# Shaping a nanobody against an integron gene cassette protein

The surface this nanobody covers on its target, a bacterial integron gene cassette protein, combines a helix face, neighbouring loops and parts of strands. It mixes hydrophobic and charged side chains.

Target sequence: MTPERFNEIVGEIKDRFGVESEFEEEIEDIPEGKLSGIIFVTPVGKMKLEFSRTPSVVDSKTIYSKLQGSAGDTEYTYDLDDIKYSMKAYKDENGEWIEVEKTGLF

Starting nanobody: QVQLVESGGGLVQAGGSLRLSCAASGSVSGIRLMGWYRQAPGKERELVAAIAVVIGSPYYADSVKGRFTISRDNAKNTVYLQMNSLKPEDTAVYYCAAPESLLSDYYWGQGTQVTVSS

Predicted structure:
Amino acid sequence: MTPERFNEIVGEIKDRFGVESEFEEEIEDIPEGKLSGIIFVTPVGKMKLEFSRTPSVVDSKTIYSKLQGSAGDTEYTYDLDDIKYSMKAYKDENGEWIEVEKTGLF
Amino acid sequence: QVQLVESGGGLVQAGGSLRLSCAASGSVSGIRLMGWYRQAPGKERELVAAIAVVIGSPYYADSVKGRFTISRDNAKNTVYLQMNSLKPEDTAVYYCAAPESLLSDYYWGQGTQVTVSS
Repeated sequence: MTPERFNEIVGEIKDRFGVESEFEEEIEDIPEGKLSGIIFVTPVGKMKLEFSRTPSVVDSKTIYSKLQGSAGDTEYTYDLDDIKYSMKAYKDENGEWIEVEKTGLF
Repeated sequence: QVQLVESGGGLVQAGGSLRLSCAASGSVSGIRLMGWYRQAPGKERELVAAIAVVIGSPYYADSVKGRFTISRDNAKNTVYLQMNSLKPEDTAVYYCAAPESLLSDYYWGQGTQVTVSS
């Protein structure tokens, strides 16, 4: 999945169904991470399409603290030159977003 | 390509019931969505109900909720529209549609007439 392909899909959805809303958010604690997408109504119900861009994780480590016992936070190291893209589709089921298989849907 | 054949239309009194069928044949493995549309004289074709192969409940237009039920028999590649508590305003030609995807061109059947007399 590429940004160009995602934009094509979004353009076709806008032309065919219109969109109810669009969104774009920074992903907390992920440098240069973004989550964007659209909410739209189709013959099979209200749907959401999400597109994420995140840098690849190249290292992780657990940070331990004596004051908090053996449990601690996980720290990640990112490669900002290696971006991963993902698209997910959801359908509204009684006020909840349920992920649906996107293969062949678009 | 896909061929769609509707059946089950007819004349019925208000308050009555009909069951429409739409049988798909041909290259049916690509069908992800099947739906029913209707067109009354002098009006545009409108979506009535739709069902997808994937996860989720069927969709219904507000005007038919609680009265119509769409269902699918995957083994027969057939969808049904159970129409209960029929009203004269349900009078229309009912068409089956089976797009390969939400963004593809739609395959259409020839239509079946439903006439509800008062």

All structures here are modelled, and every verdict on binding is a prediction drawn from them, not a measurement. Numbering runs sequentially along each chain instead of following an antibody scheme. Mutations always belong to the binder, whose binding loops are CDR1, CDR2 and CDR3.

## 1. p.Leu102Ser

The starting design has no reliable placement on the target. What happens when its CDR3 Leu102 becomes a small, polar serine?

Result: The mutation is predicted to diminish binding, so the start remains the running best. Placement stays uncertain, leaving no contacts to explain why.

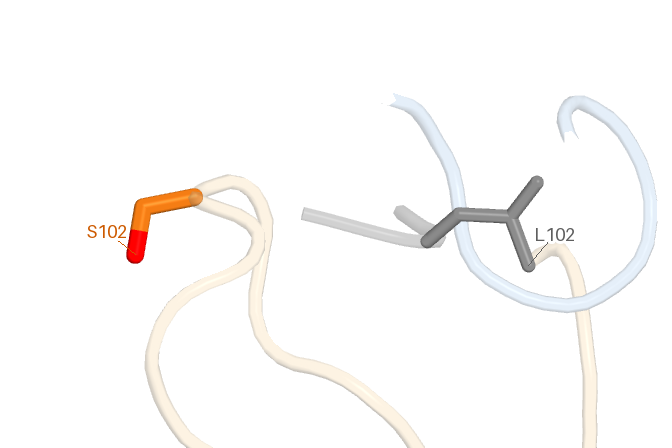
Close-up of p.Leu102Ser with the old binder laid onto the new pose, old side chain gray and new orange; target residues, otherwise blue, are too distant to appear. The close-ups each come from a single predicted structure, whose polar contacts are dashed; some don't hold up in repeat predictions, and the text doesn't count them.

## 2. p.Ala52Phe

CDR2 Ala52 has no dependable contacts either. How does an aromatic ring fare there?

Result: Predicted binding diminishes, and the variant is dropped. Without a trustworthy pose, the cause is unclear.

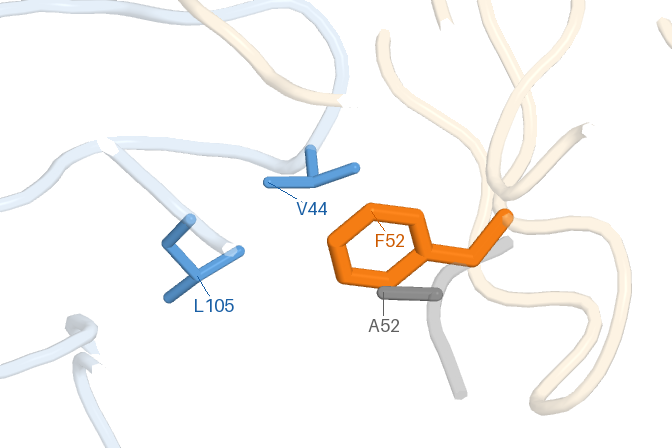
The p.Ala52Phe mutation beside target Val44 and Leu105.

## 3. p.Ala52Leu/p.Val54Arg/p.Leu103Phe

What follows from enlarging CDR2 Ala52 and Val54 along with CDR3 Leu103, none of which has established contacts?

Result: The trio is predicted to boost binding and becomes the running best. Binder Phe103 rests against target Ile9, Glu12, Ile13, Arg16 and Phe106, and its backbone hydrogen-bonds to Arg16. Binder Leu52 meets target Val44 and Lys91, while binder Arg54 forms a salt bridge with target Glu101. Covering nonpolar surface probably helps, but no single mutation can take the credit.

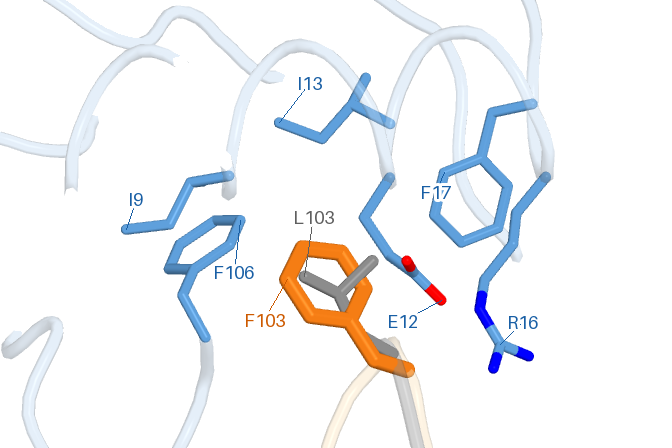
The p.Leu103Phe mutation among target Ile9, Glu12, Ile13, Arg16, Phe17 and Phe106.

## 4. p.Leu102Gly

Binder Leu102 now nestles among target Phe17, Thr42, Leu105 and Phe106, sharing a main-chain hydrogen bond with Leu105. What does removing its side chain do?

Result: Glycine is predicted to diminish binding sharply and is discarded. No reliable pose remains, plausibly because it empties a hydrophobic pocket and loosens the loop.

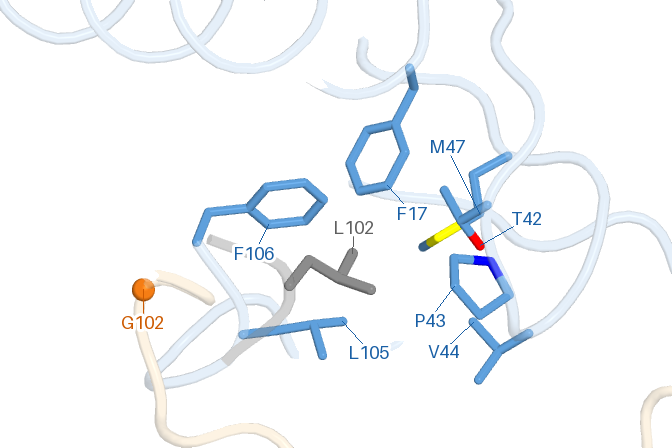
The p.Leu102Gly variant laid onto the earlier pose, near target Phe17, Thr42, Leu105 and Phe106.

## 5. p.Arg32Tyr/p.Pro58Glu/p.Leu102Trp

CDR1 Arg32 hydrogen-bonds to the backbone of target Thr103, the CDR2 Pro58 backbone bonds to target Lys91, and binder Leu102 occupies its pocket. What if all three change?

Result: Predicted binding is greatly diminished, and the running best stands. The new contacts are uncertain. Tryptophan may overfill the pocket, although either companion mutation could contribute.

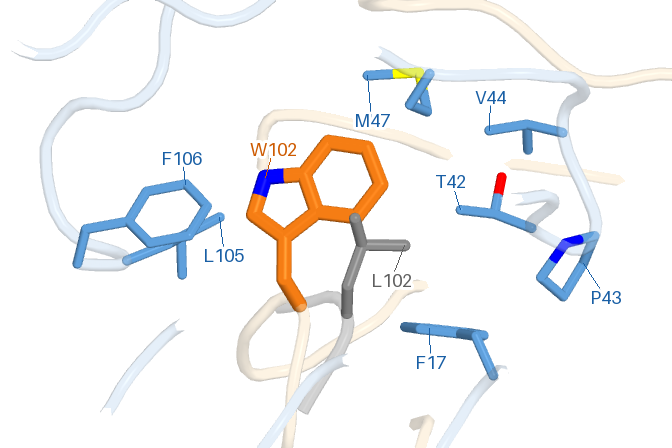
The p.Leu102Trp mutation amid target Phe17, Thr42, Met47, Leu105 and Phe106.

## 6. p.Ser57Arg/p.Pro58Arg

CDR2 Ser57 lies against target Lys91 and hydrogen-bonds to it and Glu93, while binder Pro58 also bonds to that lysine. How do two arginines compare?

Result: The pair is predicted to diminish binding and is not kept. The pose becomes doubtful, perhaps because long, positive side chains crowd and repel the lysine.

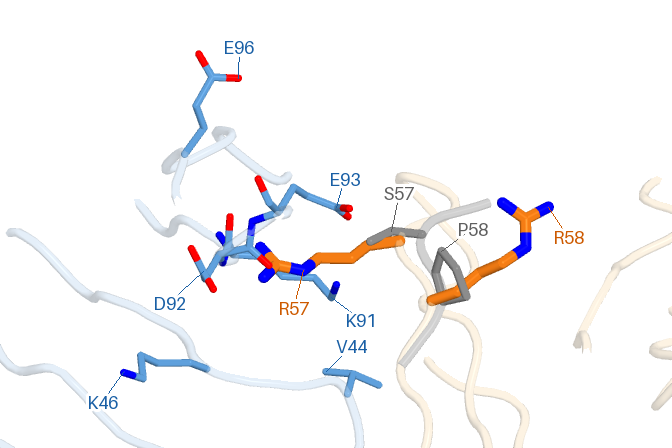
The p.Ser57Arg/p.Pro58Arg variant laid onto the earlier pose, near target Lys91, Asp92 and Glu93.

## 7. p.Ser57Tyr

Binder Ser57 bonds to target Lys91 and Glu93. What happens when its hydroxyl sits on an aromatic ring instead?

Result: Modelled binding diminishes steeply, so serine stays. The variant cannot be placed reliably; tyrosine probably holds its hydroxyl too far out to reproduce those bonds.

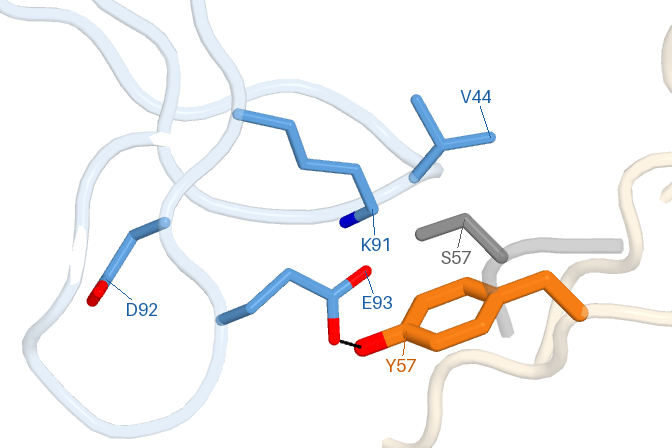
The p.Ser57Tyr mutation beside target Val44, Lys91, Asp92 and Glu93.

## 8. p.Ala50Leu/p.Leu102Val

CDR2 Ala50 only grazes target Pro43 and Val44, whereas binder Leu102 reaches target Phe17 and Phe106. What if the first grows and the second shrinks?

Result: This variant is predicted to diminish binding severely and is set aside. Its pose is unresolved. Valine may underfill the pocket, or the added leucine may crowd the target loop.

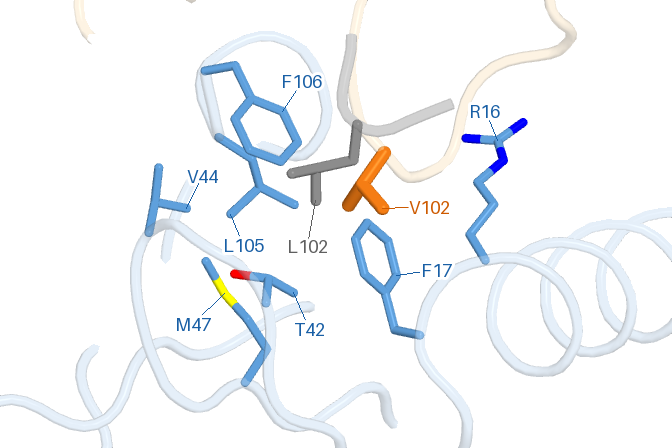
The p.Leu102Val mutation among target Phe17, Thr42, Leu105 and Phe106.

## 9. p.Leu52Tyr/p.Tyr59Phe

In CDR2, Leu52 touches target Val44 and Lys91, and Tyr59 covers target Val44 and Gly45. What comes of enlarging one and removing the other's hydroxyl?

Result: Binding is predicted to diminish greatly, and neither mutation is kept. No clear pose emerges. Phenylalanine also fares poorly at binder position 52, suggesting that rings fit badly, but the missing hydroxyl could matter too.

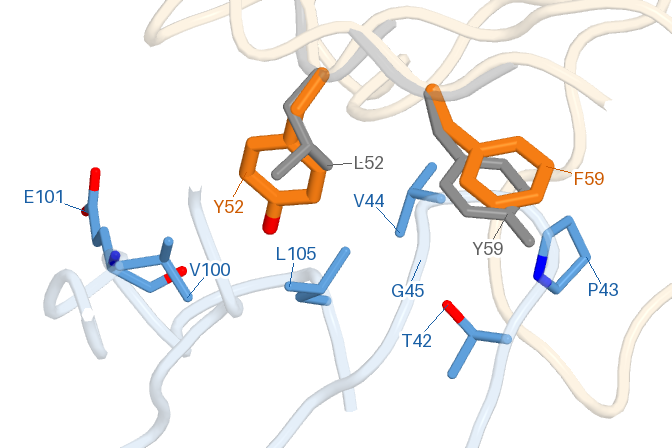
The p.Leu52Tyr/p.Tyr59Phe variant laid onto the earlier pose, near target Pro43, Val44, Gly45 and Leu105.

## 10. p.Arg32Asn/p.Leu52Lys

Binder Arg32 bonds to target Thr103, and binder Leu52 leans on target Val44 and Lys91. How do asparagine and lysine fare in their places?

Result: Together they are predicted to diminish binding strongly, leaving the running best unchanged. Placement is unreliable, but lysine would plausibly put an unwelcome charge beside a valine and another lysine.

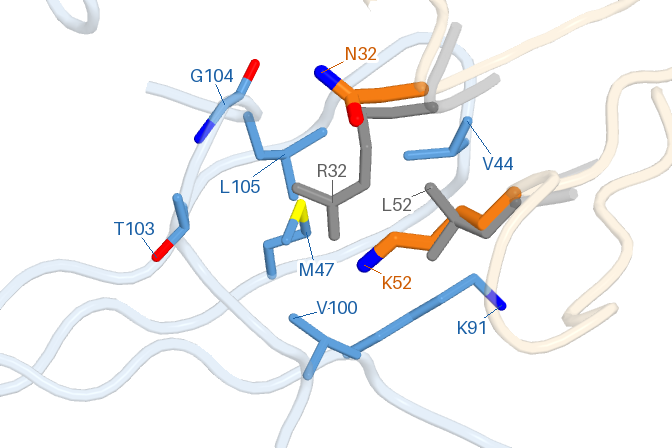
The p.Arg32Asn/p.Leu52Lys variant laid onto the earlier pose, near target Val44, Lys91, Thr103 and Leu105.

## 11. p.Tyr59Phe/p.Glu100Tyr

Binder Tyr59 lies over target Val44 and Gly45, while CDR3 Glu100 just brushes target Gly104. What if they become phenylalanine and tyrosine?

Result: Expected binding diminishes sharply, and the variant is dropped. There is no dependable pose to explain this. Both variants containing p.Tyr59Phe fare badly, though neither isolates it.

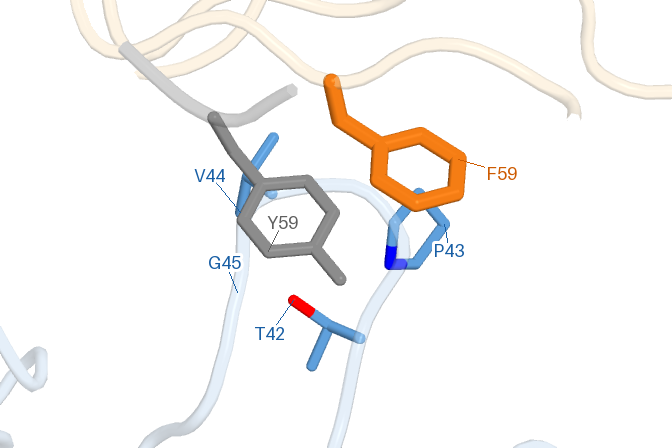
The p.Tyr59Phe mutation beside target Thr42, Pro43, Val44 and Gly45.

## 12. p.Ser57Gln/p.Ser101Phe

Binder Ser57 links target Lys91 and Glu93, and CDR3 Ser101 touches target Leu105. What does enlarging both do?

Result: The combination is predicted to diminish binding greatly, so both serines stay. New contacts cannot be assigned. Every larger residue tried at binder position 57 accompanies a setback, hinting at limited room, although the phenylalanine may also interfere.

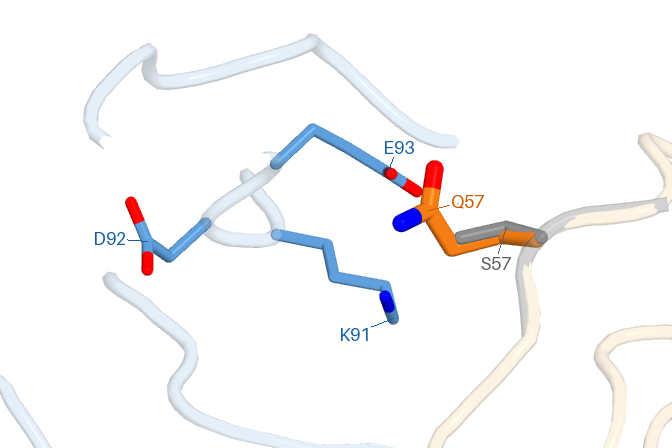
The p.Ser57Gln mutation laid onto the earlier pose, near target Lys91, Asp92 and Glu93.

## 13. p.Leu33Ile/p.Asp105Pro

CDR1 Leu33 contacts target Val44, while CDR3 Asp105 has no lasting target contact. What do isoleucine and proline change?

Result: They are predicted to boost binding, and both join the running best. Binder Ile33 touches target Val44 and now Leu105 too; binder Pro105 still lacks a steady partner. Broader hydrophobic packing, a stiffer CDR3 or both may be responsible.

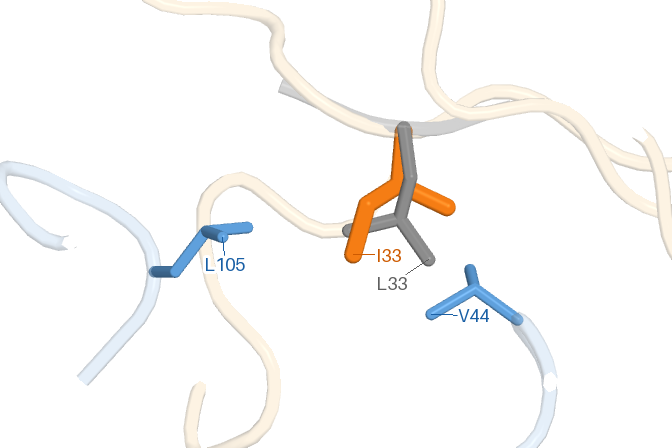
The p.Leu33Ile mutation beside target Val44 and Leu105.

## 14. p.Pro99Leu

CDR3 Pro99 makes no persistent contact with the target. What happens with leucine there?

Result: Predicted binding gets a boost, making this the running best. Leucine makes no steady contact either. Meanwhile, binder Arg54 loses its salt bridge to target Glu101, and binder Tyr59 loses a contact with target Pro43. Contacts do not explain the gain; replacing proline may let the loop settle differently.

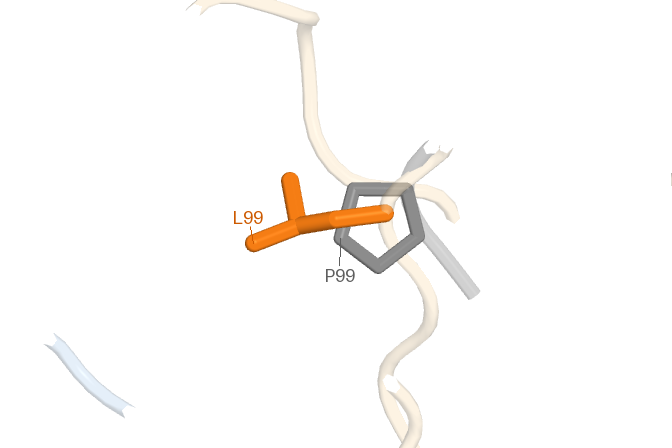
The p.Pro99Leu mutation, with no target residue near enough to draw.

## 15. p.Arg32Asn

Binder Arg32 now rests on target Gly104 and Leu105. How does a shorter, neutral asparagine compare?

Result: Predicted binding is essentially unchanged, and arginine stays. Binder Asn32 hydrogen-bonds to the target Gly104 backbone and touches target Leu105, which trades packing against binder Leu102 for binder Leu52. These shifts may cancel out. The outcome points to p.Leu52Lys as the likelier problem in variant 10, though the background differs.

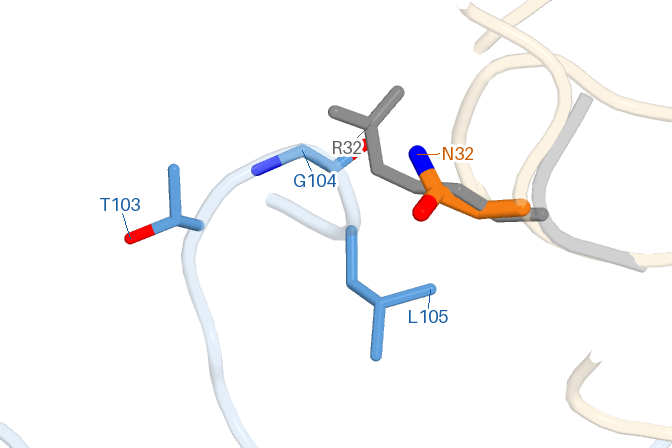
The p.Arg32Asn mutation beside target Thr103, Gly104 and Leu105.

## 16. p.Phe103Ile

Binder Phe103 spans target Ile9, Glu12, Ile13, Arg16, Phe17 and Phe106, with its backbone bonded to Arg16. What does a smaller hydrophobic residue do?

Result: Isoleucine is predicted to diminish binding and is not adopted. It reaches only target Glu12 and Phe106, and the hydrogen bond disappears. Elsewhere, binder Ala50 and Tyr59 gain target Pro43, binder Leu102 gains target Met47, and binder Ser57 stops packing against target Lys91. The gains apparently cannot replace the ring's coverage of the helix.

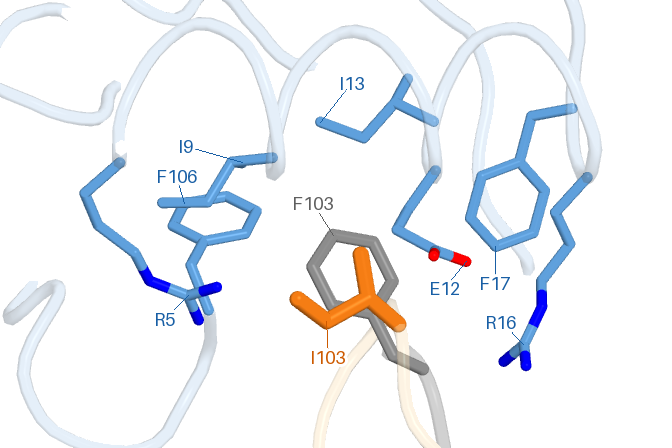
The p.Phe103Ile mutation among target Ile9, Glu12, Ile13, Arg16, Phe17 and Phe106.

## The overall best and what this target favors

Variant 14 is the overall best, carrying p.Leu33Ile/p.Ala52Leu/p.Val54Arg/p.Pro99Leu/p.Leu103Phe/p.Asp105Pro. These mutations are predicted to boost binding greatly over the start, with moderate confidence in the modelled interface.

Final nanobody: QVQLVESGGGLVQAGGSLRLSCAASGSVSGIRIMGWYRQAPGKERELVAAILVRIGSPYYADSVKGRFTISRDNAKNTVYLQMNSLKPEDTAVYYCAALESLFSPYYWGQGTQVTVSS

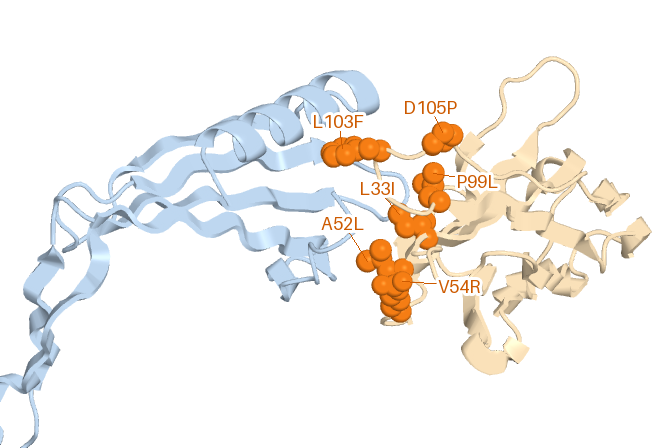
The whole final complex, target pale blue and binder pale orange, with side chains that differ from the start as orange spheres.

The predictions favor a hydrophobic CDR3 anchor: leucine at binder position 102 among target Phe17, Thr42, Leu105 and Phe106, and phenylalanine at binder position 103 across the helix. Around target Val44 they favor the binder's aliphatic Ile33 and Leu52 alongside Tyr59, although that evidence comes mostly from combined mutations. Facing target Lys91 and Glu93, they prefer a small, hydrogen-bonding serine at binder position 57. Binder position 32 accepts arginine or asparagine, and position 99 shows that residues without steady contacts can matter.

The predictions argue against shrinking binder Leu102 or Phe103, enlarging Ser57 and, more tentatively, placing a ring or positive charge at position 52.